Designing a minibinder against an SNase-family nuclease

The surface covered by this binder is strongly basic. Arginines and lysines line strands and loops, with a few aromatic and nonpolar side chains between them, so a binder meets both positive charge and patches where a ring or a greasy side chain can rest. The target is a nuclease (SNase domain protein) from Sphingomonadaceae, and the binder is a 78-residue minibinder.

Target sequence: MGVALFHRADPKSTSSDPRPSFVSCSTKRARYCPAMTWLRFPSSICLLLMSSVACSTSAGAETGQVRYVTDGDTFRLVSGERIRIANIDAPEIHARQAKCRLEIERGEAASERARALLDGKVVTFERVGHSYNRTVARVRVDGRDLGEALIAMGVARPWLRRHPKPDWCS
Starting design: QQSYPPPVEEEFEEDMSDFKKMFYKQAKKNGVKLKKKLSEELWDELFKYFHDRHGPGEDGEEDEILEEVVKFYLKLQQ

Computed backbone of the complex, before any changes:
Amino acid sequence: MGVALFHRADPKSTSSDPRPSFVSCSTKRARYCPAMTWLRFPSSICLLLMSSVACSTSAGAETGQVRYVTDGDTFRLVSGERIRIANIDAPEIHARQAKCRLEIERGEAASERARALLDGKVVTFERVGHSYNRTVARVRVDGRDLGEALIAMGVARPWLRRHPKPDWCS
Amino acid sequence: QQSYPPPVEEEFEEDMSDFKKMFYKQAKKNGVKLKKKLSEELWDELFKYFHDRHGPGEDGEEDEILEEVVKFYLKLQQ
Repeated sequence: MGVALFHRADPKSTSSDPRPSFVSCSTKRARYCPAMTWLRFPSSICLLLMSSVACSTSAGAETGQVRYVTDGDTFRLVSGERIRIANIDAPEIHARQAKCRLEIERGEAASERARALLDGKVVTFERVGHSYNRTVARVRVDGRDLGEALIAMGVARPWLRRHPKPDWCS
Repeated sequence: QQSYPPPVEEEFEEDMSDFKKMFYKQAKKNGVKLKKKLSEELWDELFKYFHDRHGPGEDGEEDEILEEVVKFYLKLQQ
């Protein structure tokens, strides 16, 4: 059953399960054919499965061990890869980048909160872009989206493509 | 591994080094002749100019913004 089969997976002799729109078992990357299932069961059993599925998140997500946190929106993995958290801005902590002293103070606070969430953890992340030699990624840790958590704590703000950088000096 | 002060200075230098490479590459692409040594103060201004405009979202803006940074450099040199 866990065999990754091809998507011609419709061999005429159909079993009657409604198929998910998963994909192609085309070739060798189809490792996702689990309980295959089927979001047609809206019962408490789904709740249990959701908790055990803790994870079935996603094609393309990767995991990495945090080596250290640089500041409120950037950290390095043990692999050496630097992750910049997508779509947020944290205040800068380096004197040659910050625009005022208050920004540095806020940035140090943001770094402390990011460290509390990330030190010692394994994250999952989905690459969405690049910034210098940093990977821009959506990051999850302890079951939460990290960018959203940092915004909710007030230590980061949204910063999307084509929007002005947040002002941390006022 | 316990937390200890992160290497903030080394990370900044890494970022600046990568930015410099991107800037030189873009200037060459634009046909702009650069001095061999730019001051660190000028590098800091160019880097801040780029950072203020490059939101770290999904791919798409880096090349456009680097082109604007090269134009900003030319404006500063006159």

On the target, Y68, T70, R76 and R82 lie on strands, I93 to K99 and Y132 to N133 in loops, and R84 and V136 on strands near the W159 to R162 loop. The starting binder laid helix 1 across the first group, helix 2 over R96, Q97 and Y132, and a loop beside W159 and R161. Structures and binding effects alike were computed, by modelling each interface and scoring the model; nothing was measured.

The first mutant carried E14→Y, K48→D, G57→Y and D59→S. In helix 1, E14 formed a salt bridge with target R76; in helix 2, K48 rested on Q97. In the loop, G57 only grazed N87, V128, G129 and V136, while D59 hydrogen-bonded to the backbone of H130. The result was a large predicted loss, and the starting design remained the current lead. The model gave no trustworthy placement, so new contacts cannot be read. Losing E14's negative charge opposite an arginine may have contributed, but four mutations came together.

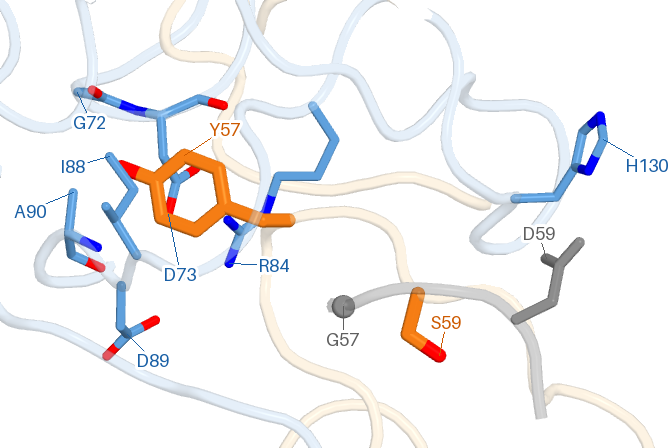
Binder mutations G57→Y and D59→S, with the mutant laid onto the earlier design's pose: old side chains gray, new ones orange, and target residues G72, D73, R84, I88, D89, A90 and H130 blue. Here and below, any dashes link polar atoms that lie close in one sampled model; the description keeps to bonds found in a majority of the models.

The next mutant combined V8→Q, F19→M and D44→N. V8 in helix 1 sat against I93 and H94, F19 touched Y132 only lightly, and D44 in helix 2 formed a salt bridge with R96. Predicted binding was reduced, and the lead was kept. Q8 held on to I93 but not H94, M19 settled against Y132, and N44 exchanged the salt bridge for a hydrogen bond to R96. Polar glutamine probably suits nonpolar I93 less well than valine does.

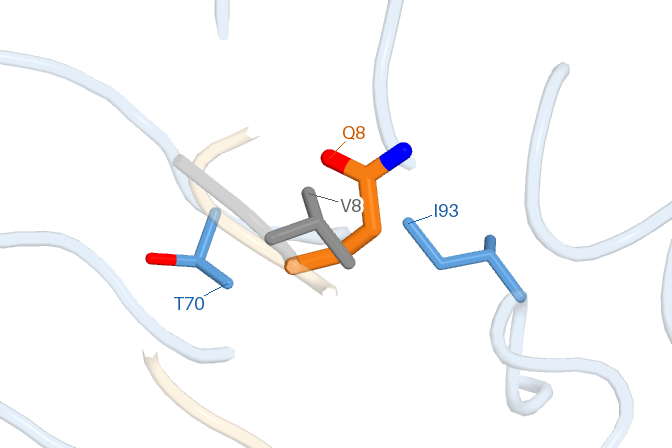
Binder mutation V8→Q beside target residues T70 and I93, with the old binder laid onto the new pose.

P7→Q, F12→Y and D44→Y came next. In helix 1, P7 lay against Y68 and F12 against H94, R96 and Q97; D44 still paired with R96. This mutant outperformed the starting design in silico and became the current lead. Q7 and Y12 kept the contacts of the residues they replaced, while Y44 both hydrogen-bonded to R96 and lay against it. Tyrosine's ring and polar hydroxyl may suit that arginine, though no mutant tested the three mutations separately.

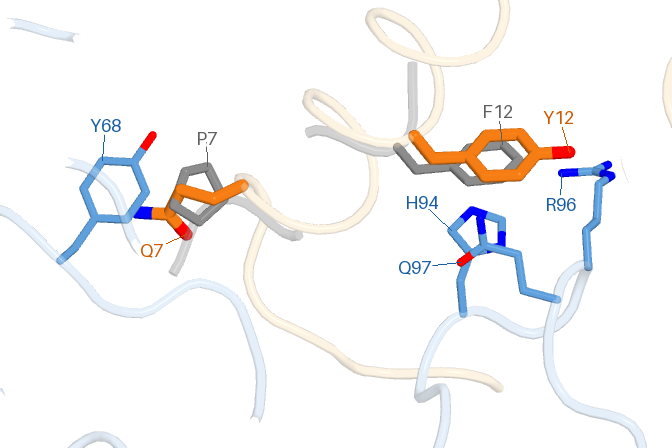
Binder mutations P7→Q and F12→Y near target residues Y68, H94, R96 and Q97.

On that lead, E14→Q, Y44→M, E58→D and G60→A were introduced. E14 now bridged both R76 and R82, Y44 held R96 as just described, loop residue E58 formed a salt bridge with R138, and G60 had no steady contact. The combination was predicted to be very harmful, and the lead stayed in place. Q14 lost its target contacts, M44 kept only the packing against R96, D58 turned to a salt bridge with R161, and A60 still touched nothing steadily. Neutral glutamine cannot supply the charge that E14 offered two arginines, a likely part of the loss.

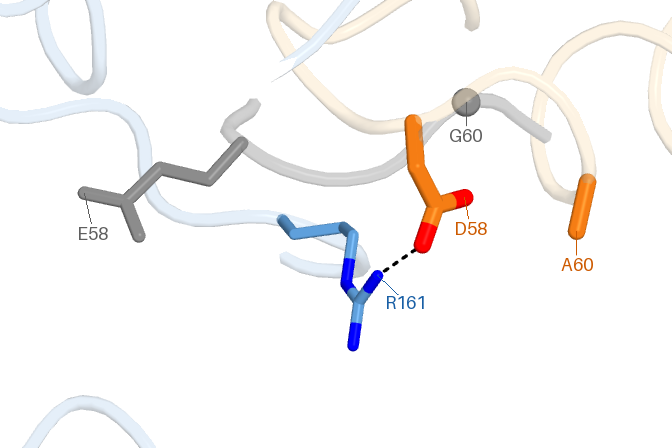
Binder mutations E58→D and G60→A near target residue R161, with the old binder laid onto the new pose.

Another mutant had E14→G, F47→L, K48→L and E58→D. E14 and E58 held their arginines as before; in helix 2, F47 lay against Y132, and K48 hydrogen-bonded to the backbone of Q97 with K99's like charge nearby. It underperformed in silico, so the lead did not change. G14 reached nothing, L47 and L48 both rested on Q97, and D58 merely brushed V128 and R161. V8 also lost I93 and H94. Glycine has no side chain with which to answer R76 and R82, which may explain part of the drop.

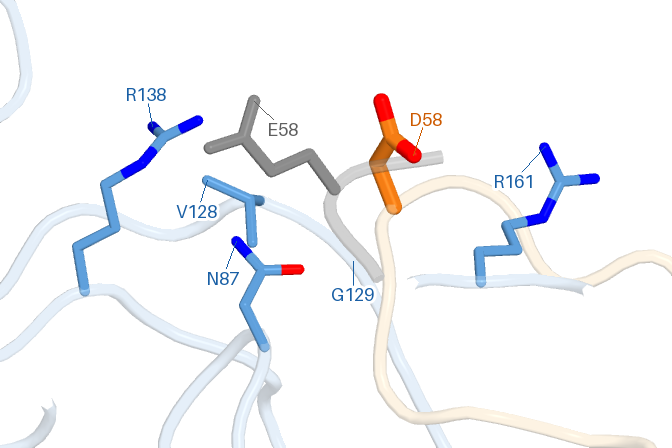
Binder mutation E58→D around target residues N87, V128, G129, R138 and R161.

E11→D, H54→F and E58→D followed. E11, in helix 1, hydrogen-bonded to Y68 and T70 and formed salt bridges with R76 and R82; H54 in the loop sat on S131, and E58 paired with R138. The mutant was predicted to impair binding, and the lead was retained. D11 kept Y68, T70 and R76 but lost R82, F54 stayed on S131, and D58 only skimmed R161. Aspartate is one carbon shorter than glutamate, which may limit how many arginines it serves.

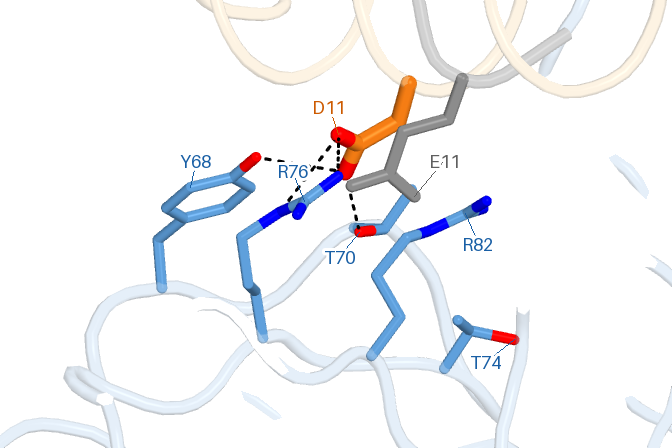
Binder mutation E11→D among target residues Y68, T70, T74, R76 and R82.

The mutant with V8→A, K48→E, F50→R and E58→L altered both helices and the loop. V8 covered I93 and H94, K48 held the backbone of Q97, F50 in helix 2 lay against Y132, and E58 bridged R138. A large predicted loss followed, leaving the lead unchanged. A8 reached only I93, E48 gained a salt bridge with K99, R50 stayed on Y132, and L58 moved to V128 without any salt bridge. The smaller nonpolar surface of alanine and the missing charge at 58 are plausible contributors.

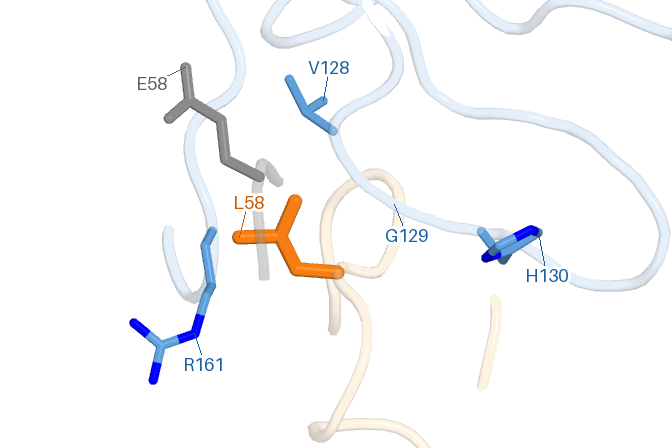
Binder mutation E58→L near target residues V128, G129, H130 and R161, with the old binder laid onto the new pose.

Y12→W, K48→R and E61→Y were then combined. Y12 lay against H94, R96 and Q97, K48 held the backbone of Q97, and E61 in the loop formed salt bridges with R161 and R162. Predicted binding was reduced, and the lead stood. W12 kept all three neighbors, R48 hydrogen-bonded to the backbone of R96, and Y61 rested on R162 without a salt bridge. V8 lost H94. These contacts do not clearly explain the result.

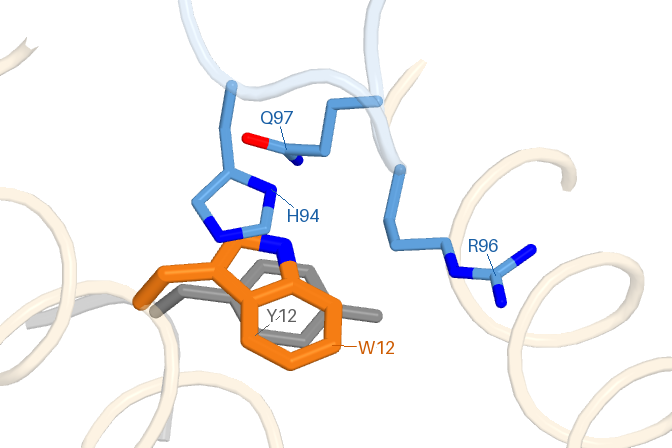
Binder mutation Y12→W beside target residues H94, R96 and Q97.

Next came Q7→F, E14→Y and Y44→Q. Q7 touched Y68, E14 bridged R76 and R82, and Y44 both hydrogen-bonded to R96 and lay against it. In silico this mutant fell far short of the lead, which was kept. Its modelled placement was too uncertain for contacts to be read. Tyrosine at 14 lacks the negative charge that faced two arginines, a reasonable but unproven part of the explanation.

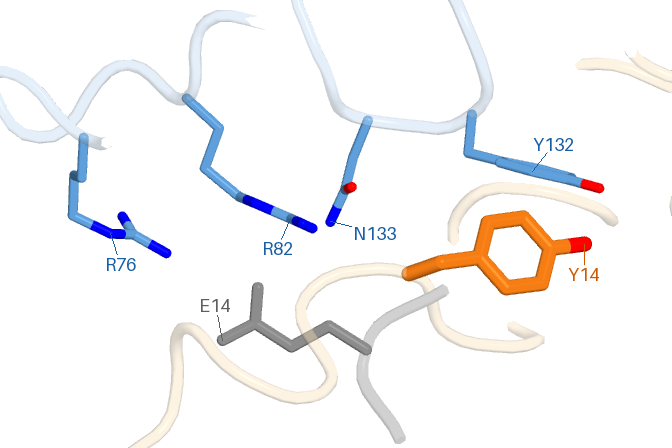
Binder mutation E14→Y near target residues R76, R82, Y132 and N133.

E14→G, F50→L, D52→E and D59→E made up the following mutant. E14 served R76 and R82, F50 lay against Y132, D52 in helix 2 paired with K99 and touched K165, and D59 only grazed V128 and R161. The mutations together were predicted to be severely harmful, and the lead held. G14 and L50 had no steady contacts, E52 kept both of its partners, and E59 made hydrogen bonds through its own backbone to V128 and R161. The loss of a charge at 14 and of an aromatic ring at 50 may both have mattered.

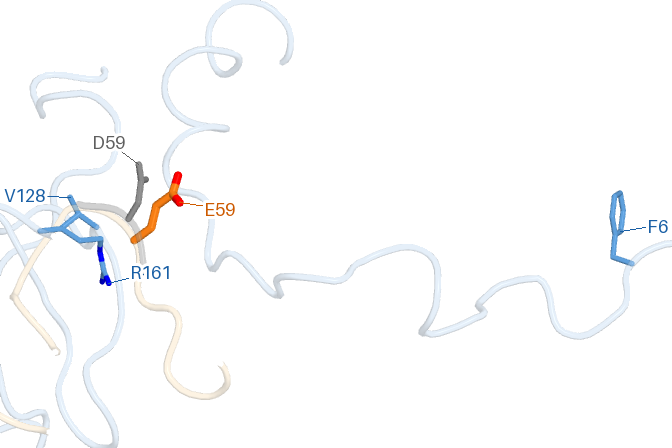
Binder mutation D59→E near target residues F6, V128 and R161.

In another mutant, E11→H, D18→S and H51→Y were introduced. E11 held Y68, T70, R76 and R82; D18 in helix 1 lay against Y132 and hydrogen-bonded to the backbone of N133; H51 in helix 2 hydrogen-bonded to E92, Q97 and Y132. There was a large predicted loss, and the lead was not replaced. H11 kept only T70, S18 rested on N133, and Y51 kept its hydrogen bond to E92 while leaning on Y132 and K165. Histidine carries no negative charge to pair with arginines, probably a real cost at 11.

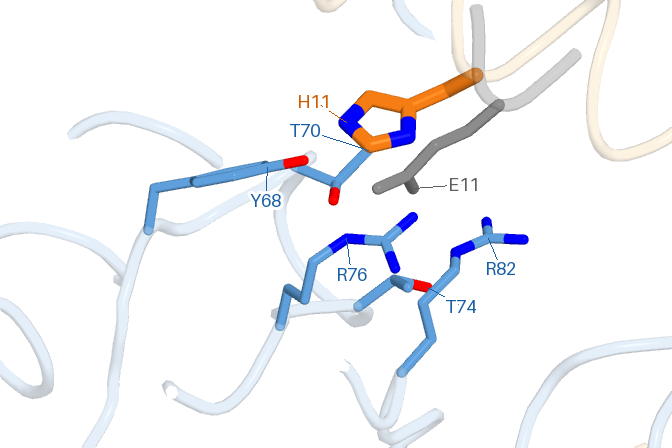
Binder mutation E11→H among target residues Y68, T70, T74, R76 and R82.

E11→D, F47→L and H51→K were tested together. E11 had its two hydrogen bonds and two salt bridges, F47 lay against Y132, and H51 bonded to E92, Q97 and Y132. Predicted binding was essentially unchanged, so the lead was kept. D11 again kept R76 but not R82, L47 shifted to Q97, and K51 formed a salt bridge with E92 and a hydrogen bond to Q97. Lysine's charge opposite acidic E92 may have offset what was lost elsewhere.

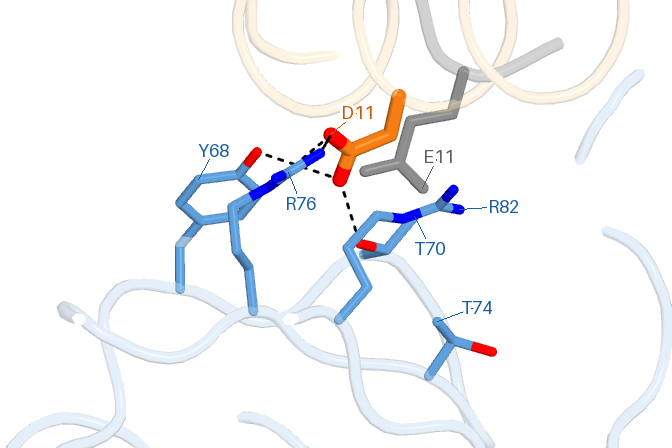
Binder mutation E11→D, with F47→L and H51→K also present in the mutant, shown with target residues Y68, T70, T74, R76 and R82.

D18→E, G55→N, E58→D and E61→R came next. D18 touched Y132 and the backbone of N133, G55 in the loop barely met W159, E58 bridged R138, and E61 bridged R161 and R162. Predicted binding was improved, and this mutant became the current lead. E18 lay against Y132 and N133. N55 rested on W159 and hydrogen-bonded to the backbone of L160, while D58 formed a salt bridge with R161 and a hydrogen bond to the backbone of R162. R61 sat against R162 despite the like charge. The polar side chain at 55, where glycine had none, may have helped anchor the loop, but the four mutations were not separated.

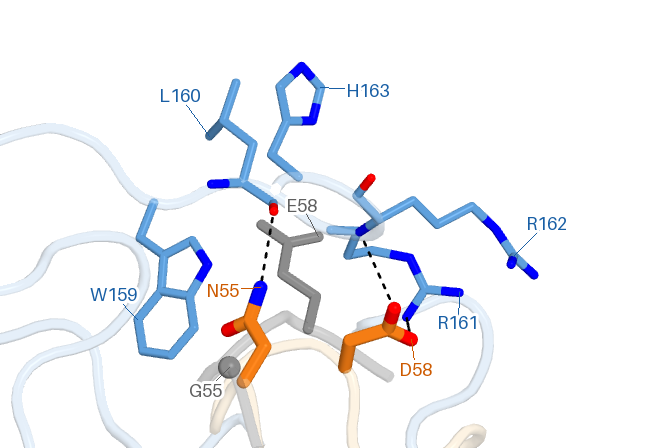
Binder mutations G55→N and E58→D near target residues W159, L160, R161, R162 and H163, with the old binder laid onto the new pose.

On the new lead, Q2→L, E9→D, F50→R and E62→I were combined. Q2, near the start of the chain, grazed A95; E9 in helix 1 hydrogen-bonded to H94; F50 lay against Y132; and E62 in helix 3 had no steady contact. The mutant was predicted to impair binding, and the lead remained. L2 moved to I104, D9 kept H94, R50 both touched and hydrogen-bonded to Y132, and I62 stayed idle. Y4 lost its contacts with H94, but the contacts do not show which mutation was responsible.

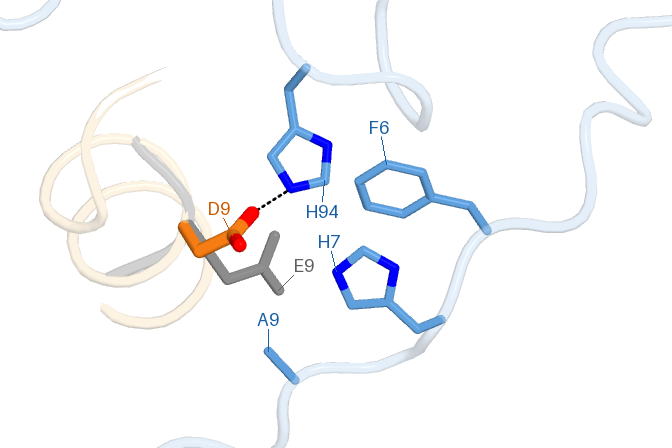
Binder mutation E9→D near target residues F6, H7, A9 and H94, with the old binder laid onto the new pose.

Y12→K, D15→W and P56→E followed. Y12 spanned H94, R96 and Q97; D15 in helix 1 paired with R82 and touched Y132; P56 in the loop lay against R84, V136 and W159. Predicted binding fell sharply, so the lead was unchanged. K12 kept only H94, W15 spread over R82, Y132, N133 and R134, and E56 just brushed R161. A lysine near R96 places like charges close together, a probable handicap, while the loss of P56's packing may be another.

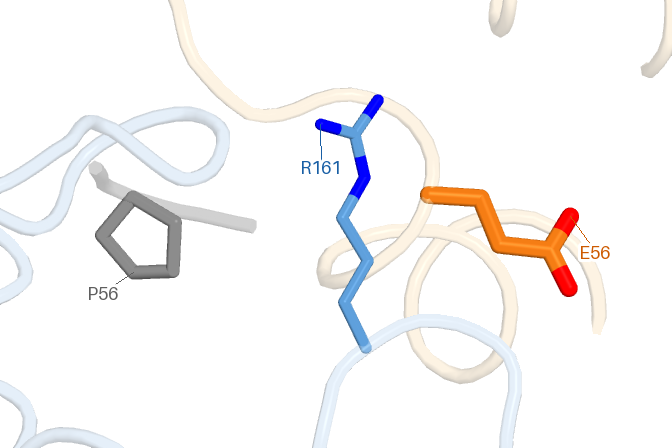
Binder mutation P56→E near target residue R161, with the old binder laid onto the new pose.

The mutant with E14→Q, E18→M, Y44→D and D59→L changed four sites. E14 bridged R76 and R82, E18 lay on Y132 and N133, Y44 now only rested on R96, and D59 skimmed G129 and H130. It underperformed the lead in silico, and the lead was kept. Q14 barely reached R76, M18 kept Y132 alone, D44 formed a salt bridge with R96, and L59 brushed V128 and G129. The regained charge pair at 44 did not make up for the rest; neutral glutamine at 14 is a likely weakness.

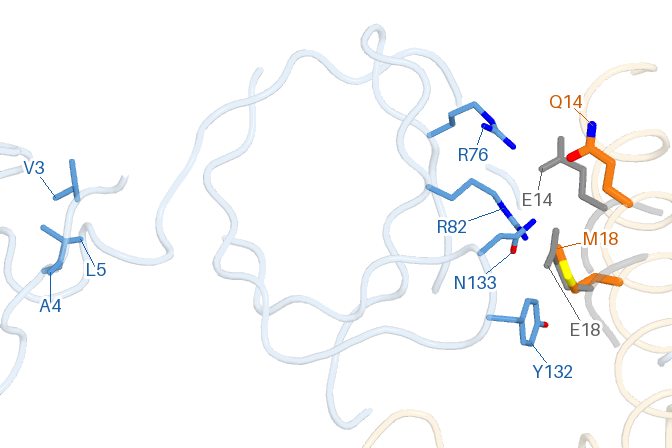
Binder mutations E14→Q and E18→M near target residues V3, A4, L5, R76, R82, Y132 and N133.

Y4→M, E11→D, N55→I and G57→Y formed another mutant. Y4, ahead of helix 1, hydrogen-bonded to H94 and lay against it; E11 held its strand residues; N55 had W159 and the backbone of L160; G57 only grazed R161. The mutant was predicted to be far worse, and the lead stayed. M4 touched I93 and H94 without the hydrogen bond, D11 lost R82, I55 lay on W159 and R161, and Y57 met N87 and R161. Isoleucine's side chain cannot hydrogen-bond to L160, one plausible cost among several.

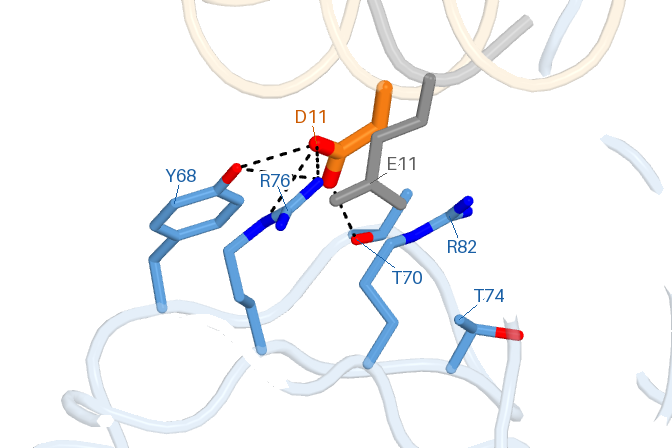
Binder mutation E11→D among target residues Y68, T70, T74, R76 and R82.

The best design overall is therefore the mutant that brought in E18, N55, D58 and R61 on top of Q7, Y12 and Y44. It shows a large predicted gain over the starting design, with a confidently modelled interface, though whether it binds in reality is unknown.

Final design: QQSYPPQVEEEYEEDMSEFKKMFYKQAKKNGVKLKKKLSEELWYELFKYFHDRHNPGDDGREDEILEEVVKFYLKLQQ

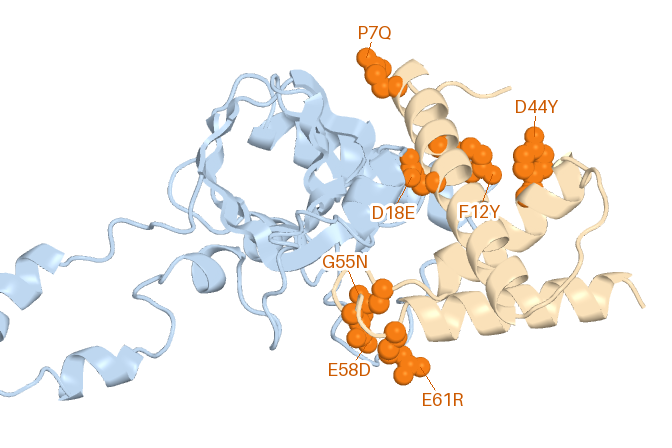
The whole final complex, with the target pale blue, the binder pale orange, and the side chains that differ from the starting design shown as orange spheres.

What does this target want from a binder? The predictions favor acidic side chains on helix 1 facing R76 and R82. Every mutant that replaced E14 with a neutral residue fared worse, always alongside other mutations. At 11, glutamate reached both arginines; aspartate reached one, and was harmless in one combination but not in two others, while histidine came with a large loss.

Beside these charges, the predictions favor a nonpolar side chain of valine's size at 8, against I93, and an aromatic one at 12, against H94, R96 and Q97. Tyrosine is the best-supported choice at 12 and also at 44, facing R96. At 50, an aromatic ring against Y132 looks safer than leucine or arginine. Position 51 seems more tolerant: lysine there was part of a neutral combination, tyrosine of a harmful one.

In the loop, the lead pairs a polar asparagine at 55 and an acidic aspartate at 58 with the W159 to R162 segment, and keeps proline at 56 against W159. Aspartate at 58 also appeared in weaker mutants, so its value seems to depend on its surroundings. Arginine at 61 was tolerated within the improved combination, but its own effect is unknown.

The predictions advise against neutralizing the acids that face arginines, putting lysine at 12, or trading away the proline at 56. Tyrosine at 57 appeared only in mutants with large predicted losses, never alone, so caution there is sensible rather than proven.